# Swapping residues in a nanobody against an anti-sigma factor

The target was an anti-sigma factor from Chloroflexota, possibly a single domain of it.

Target sequence: MSEKFDGPGEPPEFRDINLMMLNDRELAEIHHELADWVDNAEGSFDPYRPPEQLIDDVRNALGGVAEERAHRRTM

Starting nanobody, numbered sequentially along the chain: QVQLQESGGGLVQAGGSLRLSCAASGNTSSIAGMGWYRQAPGKEREFVAGINKGGTQYADSVKGRFTISRDNAKNTVYLQMNSLKPEDTAVYYCAAWVRGVSEPYWGQGTQVTVSS

Predicted complex (target, then binder):
């Protein structure tokens, strides 16, 4: 019922994503999941905020996914 | 860069109410969350309430008594404080978390004093 103060929870699996193994739909899905997590994490408040290094790591993975999606649109 | 200006503090009797405002200016489109912290004399700053795209968060000590809200058109957040107690006496600080920035931006603070 009430909102949780636990922060955004664990990120989706983001390490070592093999972009060549994902079709466009799968790529869009992981992009959405990572983006939602990062958005929630960046808006979270101490003490419920994830460590900054974790936020940075997921943001970097999100950037890689976004770049691949953009690349596929030019193909 | 974000500038935050708090207002609405003052002196109130126990059981009374106050509404704090925090107006954000500058790079407001990059704000990921806004909230309130407070610091009483001799104590560390503590989280009170926050609001972001995912909803609201409250410290246990204020749940049911304080309500945070946001006016997106004005880039302003409000803290409605009801059923105030002397232990709510503190300087209340507005804070904003900006995407990609590892430290929040802080306002200058507004004094809230609750007399018994």
């Amino acid at each position: 019922m009430s909102e949780k103060f636990d922060g955004p929870g664990e990120p989706p699996e983001f390490r070592d994503i093999n972009l060549m193994m994902l079709n466009d739909r799968e790529l869009a899905e992981i992009h959405h999941e990572l983006a939602d997590w990062v958005d929630n994490a960046e808006g979270s408040f101490d003490p419920y905020r994830p460590p900054e290094q974790l936020i940075d790591d997921v943001r970097n993975a999100l950037g890689g996914v976004a770049e691949e999606r953009a690349h596929r649109r030019t193909m | 860069q974000v500038q935050l200006q708090e207002s609405g503090g003052g002196l109130v009797q126990a059981g009374g109410s106050l509404r704090l405002s925090c107006a954000a200016s500058g790079n407001t489109s990059s704000i990921a969350g806004m909230g309130w912290y407070r610091q009483a004399p001799g104590k560390e700053r503590e989280f009170v309430a926050g609001i972001n795209k995912g909803g609201t968060q409250y410290a246990d000590s204020v749940k049911g008594r304080f309500t945070i809200s946001r006016d997106n058109a004005k880039n302003t957040v409000y803290l409605q404080m009801n059923s105030l107690k002397p232990e709510d006496t503190a300087v209340y600080y507005c804070a904003a978390w900006v995407r990609g920035v590892s430290e929040p931006y802080w306002g200058q603070g507004t004094q809230v004093t609750v007399s018994s």

All structures and binding effects described here were predicted by computation, and none was measured.

## Mutant 1: G33S, G55K, S102A

In the starting binder, Gly33 (CDR1) grazed target Gly43 and Phe45, Gly55 (CDR2) grazed target Glu3, and Ser102 (CDR3) packed against target Glu52. The predicted effect on binding was favorable, and this mutant became the incumbent.

In a shifted pose, Ser33 hydrogen-bonded to the target's Glu42 backbone and Arg49 while packing on Phe45. Lys55 hydrogen-bonded to target Asn40, and Ala102 only brushed Glu52. Giving the glycine positions polar side chains plausibly helped, though no swap was tested alone.

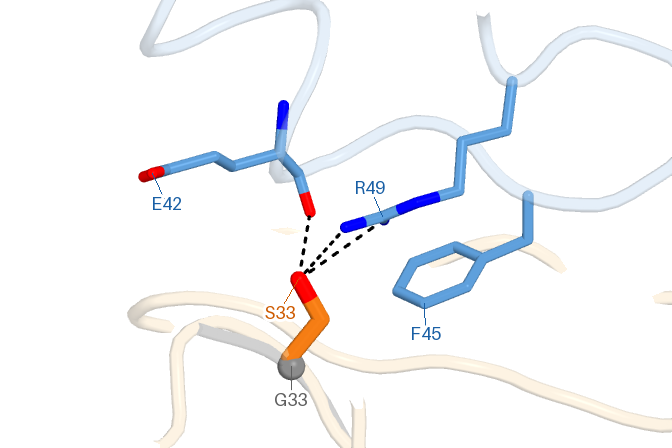
G33S near target Glu42, Phe45 and Arg49, with the old binder overlaid on the new pose (old side chain gray, new orange, target blue). In every panel, a dashed line is a polar contact in that particular model; the description keeps to bonds found in a majority of the models.

## Mutant 2: S33G, W97I, V101K

Ser33 held its newly gained contacts. In CDR3, Trp97 lay against target Phe45, Arg49 and Glu52, while Val101 skimmed Glu52 and Asp56. These swaps likely made a looser binder than the incumbent.

The pose moved, Gly33 lost the hydrogen bonds, Ile97 reached only Phe45, and Lys101 found no steady partner. Shrinking two contacting side chains probably cost both polar bonds and buried surface.

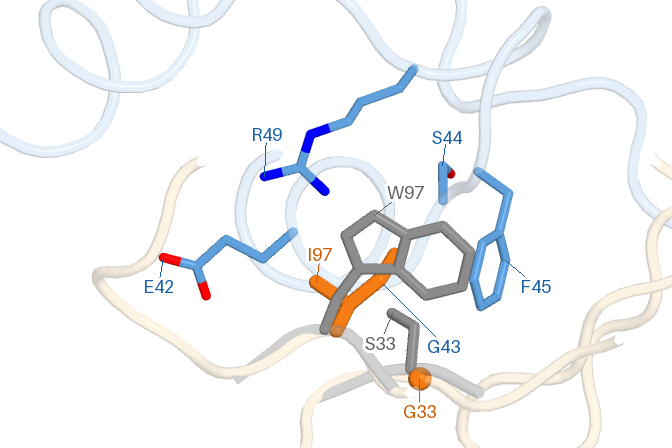
W97I and S33G with target Glu42, Phe45 and Arg49.

## Mutant 3: A32T, I51M, R99K

Ala32 (CDR1) packed on target Glu42, and Ile51 (CDR2) grazed Phe45. Arg99 (CDR3) formed a salt bridge with target Glu42 and rested against the like-charged Arg59. The modelled complex held together less tightly than the incumbent's.

Thr32 and Met51 kept the old contacts, but Lys99 lost the salt bridge while remaining against Arg59. Lysine's shorter reach may have contributed.

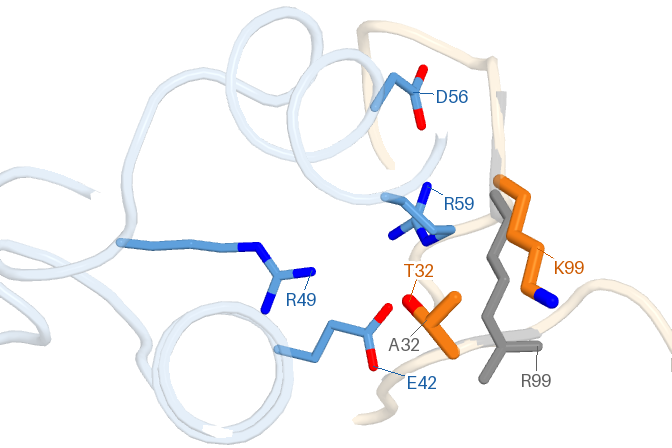
R99K and A32T with target Glu42, Asp56 and Arg59.

## Mutant 4: W97R, R99Y

Trp97 covered target Phe45, Arg49 and Glu52, and Arg99 paired with Glu42. Predicted affinity stayed about level, so the incumbent was kept.

In a shifted pose, Arg97 packed on target Phe45 and Arg49 and hydrogen-bonded to the Ser44 backbone, though it brought positive charge near Arg49. Tyr99 hydrogen-bonded to target Asp39 and packed on Glu42. Gains and losses apparently balanced, suggesting that neither original side chain was irreplaceable.

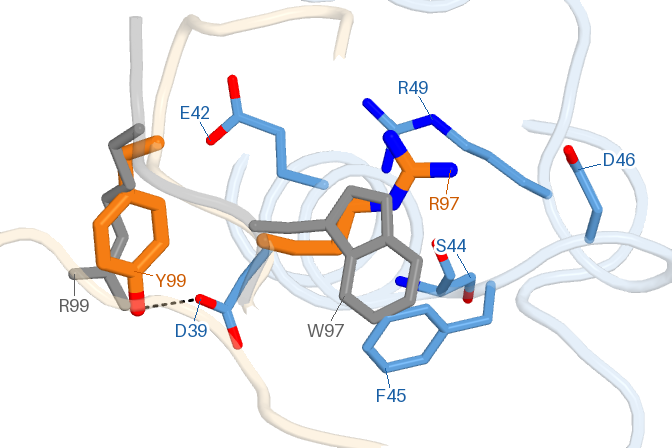
W97R and R99Y with target Asp39, Glu42, Ser44, Phe45 and Arg49.

## Mutant 5: S33R, N52R, K55N

Ser33 bridged target Glu42 and Arg49, Asn52 (CDR2) packed on Glu42 and Gly43, and Lys55 bonded to Asn40. Computed binding dropped far below the incumbent's.

No reliable pose emerged, leaving no new contacts to inspect. Arg33 may have been crowded and repelled by target Arg49.

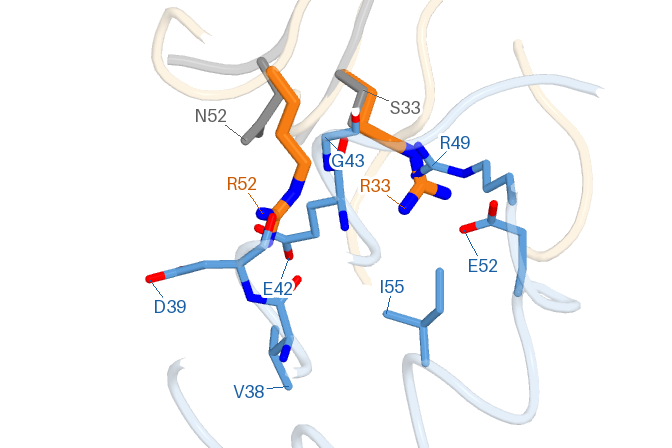
S33R and N52R with target Asp39, Glu42, Gly43 and Arg49.

## Mutant 6: A32K, G50Y, W97A

Ala32 touched target Glu42, Gly50 (CDR2) lightly met Phase45's aromatic residue, and Trp97 spanned Phe45, Arg49 and Glu52. The predicted effect was strongly unfavorable.

The binder could not be placed with confidence. Alanine would give up tryptophan's broad surface, and tyrosine might not fit where glycine had been.

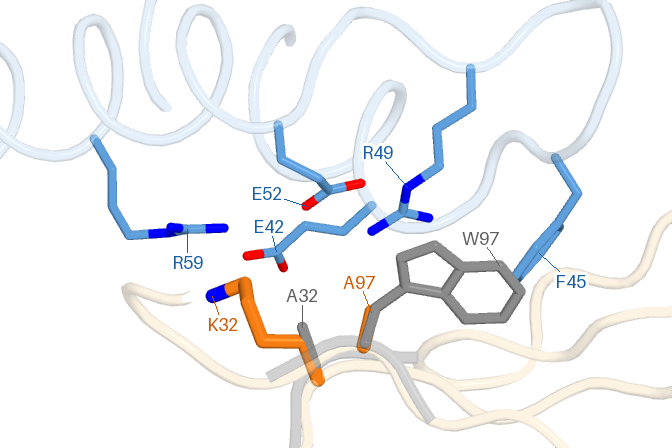
W97A and A32K with target Glu42, Phe45, Arg49 and Glu52.

## Mutant 7: S33H, K55I

Ser33 hydrogen-bonded to target Glu42 and Arg49, and Lys55 to Asn40. The pair was expected to give a much looser binder.

Its pose was uncertain. Isoleucine's side chain cannot hydrogen-bond, and histidine may have been too bulky for serine's place.

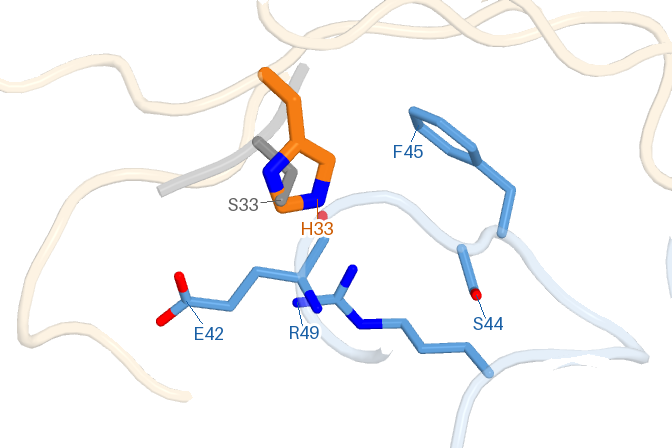
S33H with target Glu42, Ser44, Phe45 and Arg49.

## Mutant 8: G54S, K55R, Q57E

In CDR2, Gly54 had no steady contact and Lys55 bonded to target Asn40. Gln57 hydrogen-bonded to the target backbone at Phe45 and Asp46 and packed on Phe45 and Tyr48. The complex was predicted to be far less tight.

No dependable pose was found. Charged glutamate lacks glutamine's amide donor and might sit poorly near target Asp46.

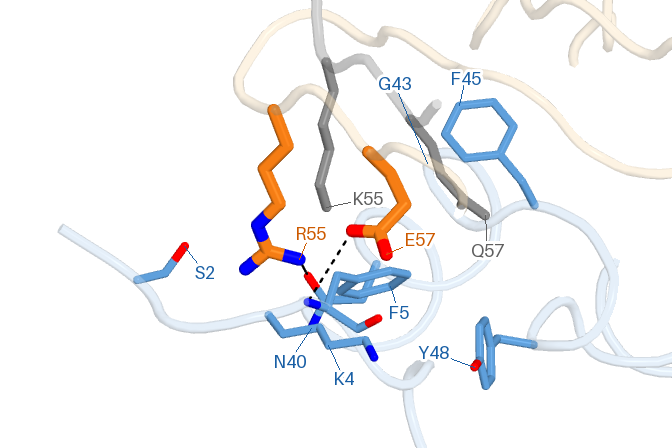
Q57E and K55R with target Asn40, Phe45 and Tyr48.

## Mutant 9: S33A, I51W

Ser33 bonded to target Glu42 and Arg49, while Ile51 only skimmed Phe45. Predicted affinity fell steeply.

The docking arrangement was unresolved. Alanine removed the hydroxyl, but the starting glycine had also lacked one, so tryptophan's bulk may have disturbed the binder itself.

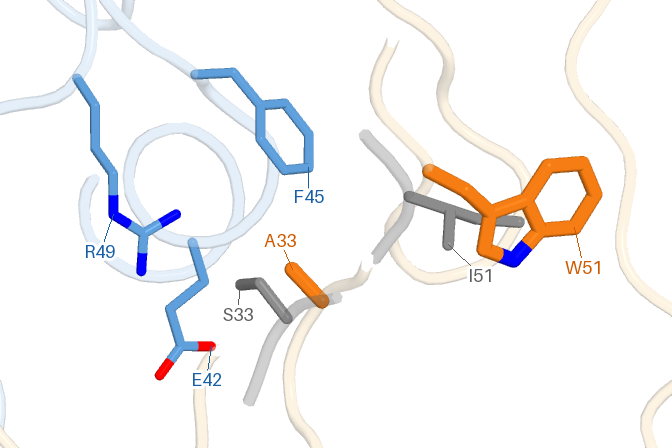
S33A and I51W with target Glu42, Phe45 and Arg49.

## Mutant 10: G50D, N52S

Gly50 grazed target Phe45, and Asn52 lay against Glu42 and Gly43. Modelled binding went sharply down.

There was no trustworthy pose. Aspartate may have put an unpaired charge beside the target's phenylalanine, while serine offered less packing surface.

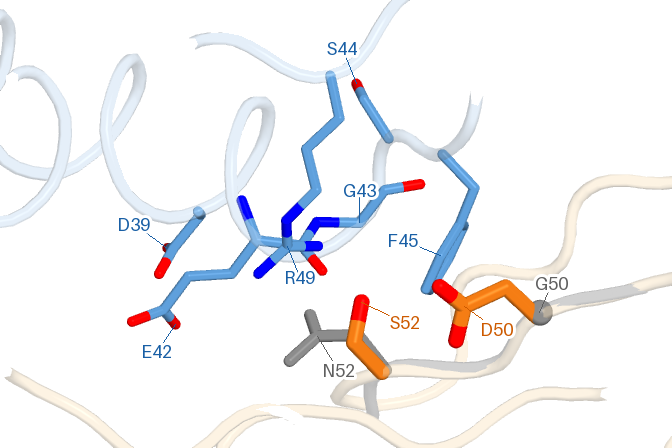
N52S and G50D with target Glu42, Gly43 and Phe45.

## Mutant 11: S33D, N52D, K53R

Ser33 and Asn52 both contacted target Glu42, and Lys53 (CDR2) formed a salt bridge with Asp39. The computed effect on binding was heavily unfavorable.

The binder found no convincing placement. The new aspartates could have been repelled by the target's acidic Asp39 and Glu42.

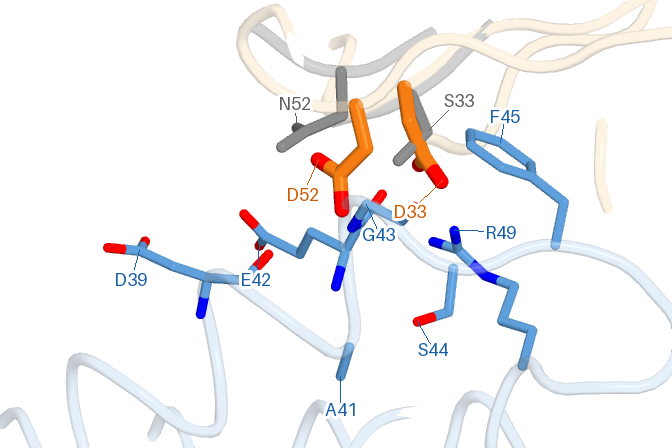
S33D and N52D with target Asp39, Glu42 and Arg49.

## Mutant 12: S33K, G50R

Ser33 packed on target Phe45 and bonded to Glu42 and Arg49, while Gly50 brushed Phe45. The swaps likely made a far looser binder.

No credible pose resulted. Long, positive side chains may have lacked room around Phe45, with target Arg49 adding repulsion.

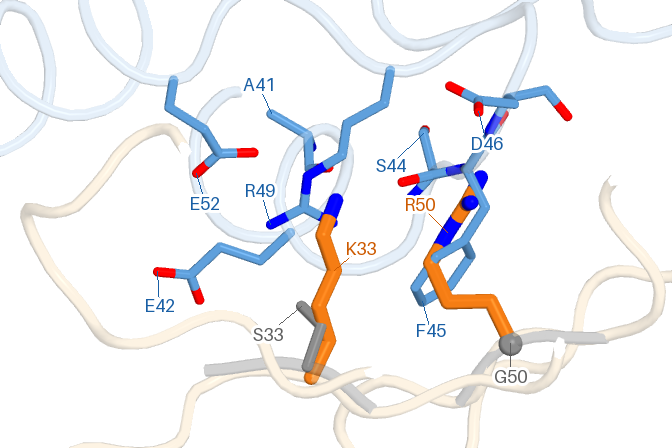
S33K and G50R with target Glu42, Phe45 and Arg49.

## Mutant 13: M34L, Q57K

Met34 (CDR1) grazed target Phe45. Gln57 bonded to the Phe45 and Asp46 backbone and packed on Phe45 and Tyr48. The modelled complex was less tight than the incumbent's.

Leu34 behaved like methionine. Lys57 still packed on Phe45 but left Tyr48 and bonded to the target's Gly43 backbone instead, and binder Lys55 lost its bond to Asn40. An amide, which both donates and accepts hydrogen bonds, probably suited this stretch of backbone better.

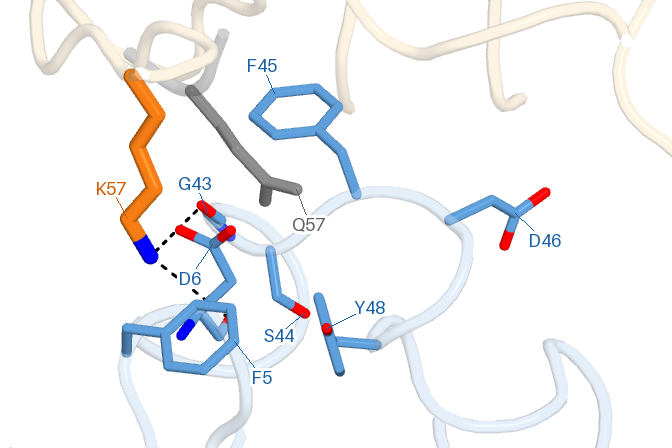
Q57K with target Gly43, Phe45, Asp46 and Tyr48.

## Mutant 14: G50K, R99K

Gly50 lightly touched target Phe45, and Arg99 was salt-bridged to Glu42. Expected affinity fell a long way.

The pose could not be established. R99K had been compatible with a defined pose in mutant 3, so G50K was the likelier cause, perhaps through crowding.

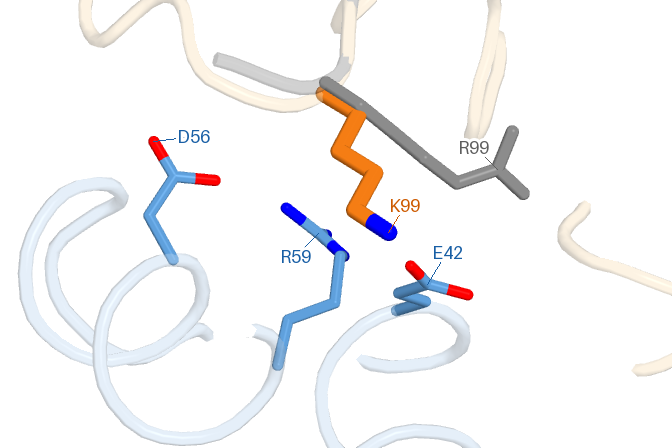
R99K with target Glu42, Asp56 and Arg59.

## Mutant 15: S33L, N52G, K55T

Ser33 bonded to target Glu42 and Arg49, Asn52 packed on Glu42 and Gly43, and Lys55 reached Asn40. Predicted binding was far down on the incumbent's.

No clear pose emerged. Leucine lacks a hydroxyl, glycine a side chain and threonine lysine's reach, so any of them could have contributed.

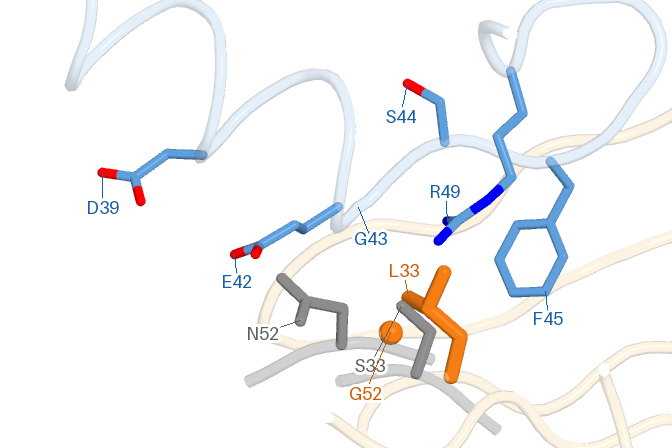
S33L and N52G with target Glu42, Gly43, Phe45 and Arg49.

## Mutant 16: N52F, V101Q

Asn52 packed on target Glu42 and Gly43, while Val101 skimmed Glu52 and Asp56. The predicted effect was favorable, and this mutant became the incumbent.

The pose shifted, and Phe52 packed against target Phe5, Asn40 and Gly43. Gln101 hydrogen-bonded through its backbone to target Arg49, and Ser33 traded the Glu42 backbone for that of Gly43. The ring plausibly helped by joining the target's N-terminal loop to its central patch, although the swaps were not separated.

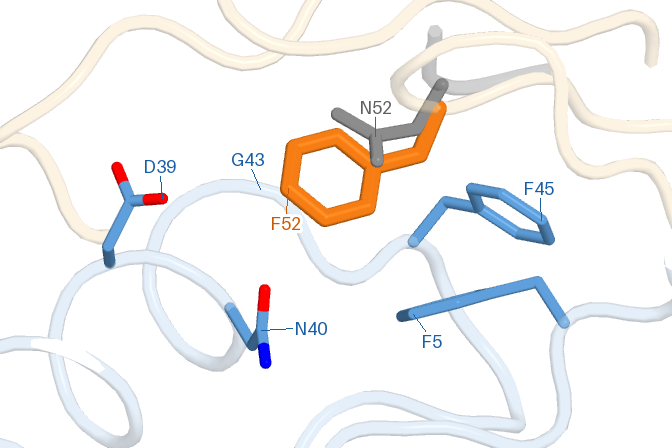
N52F with target Phe5, Asn40 and Gly43, the old binder overlaid on the new pose.

## Mutant 17: K53P, T56Y

Lys53 was salt-bridged to target Asp39. Thr56 (CDR2) packed on target Ser2 and made backbone-to-backbone hydrogen bonds with Glu3 and Phe5. The pair likely made a tighter binder, and it became the incumbent.

Pro53 had no steady target contact. Tyr56 kept the backbone bonds and spread across Ser2, Glu3 and Lys4. Broader packing, perhaps with proline stiffening the loop, may have outweighed the lost salt bridge.

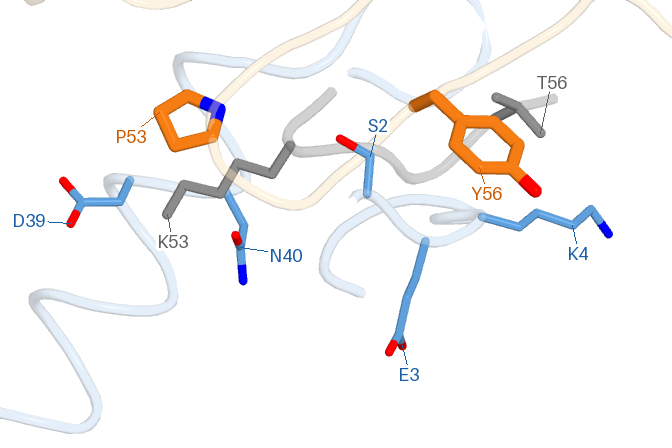
T56Y and K53P with target Ser2, Glu3, Lys4 and Asp39.

## What this target wants from a binder

Mutant 17 was the best design overall, predicted to bind far better than the start and with a confidently modelled interface. It carried G33S, N52F, K53P, G55K, T56Y, V101Q and S102A.

Final sequence: QVQLQESGGGLVQAGGSLRLSCAASGNTSSIASMGWYRQAPGKEREFVAGIFPGKYQYADSVKGRFTISRDNAKNTVYLQMNSLKPEDTAVYYCAAWVRGQAEPYWGQGTQVTVSS

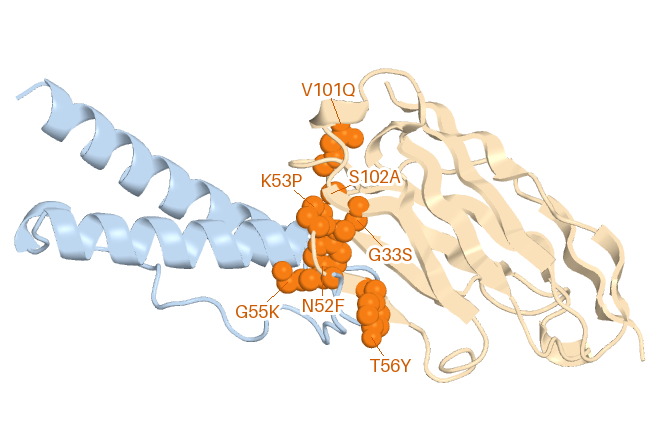
The final complex, with the target pale blue, the binder pale orange and side chains changed from the start as orange spheres.

The predictions favored enclosing target Phe45 with binder aromatics, namely framework Tyr37 and Phe47 and CDR3 Trp97. Beside them, they favored a small hydrogen-bonding serine at binder position 33 and glycine at 50.

In CDR2, they favored aromatics at 52 and 56 against the target's N-terminal loop, with backbone pairing to Glu3 and Phe5. Lys55 supplied the reach to target Asn40, and Gln57 a neutral amide among Phe5, Ser44, Phe45 and Tyr48. Salt bridges seemed dispensable, since those from binder positions 53 and 99 were absent at the end.

The predictions disfavored bulk or charge at binder positions 33 and 50, a shrunken side chain at 97, and charge at 57. Because every mutant combined swaps, these preferences remain inferences.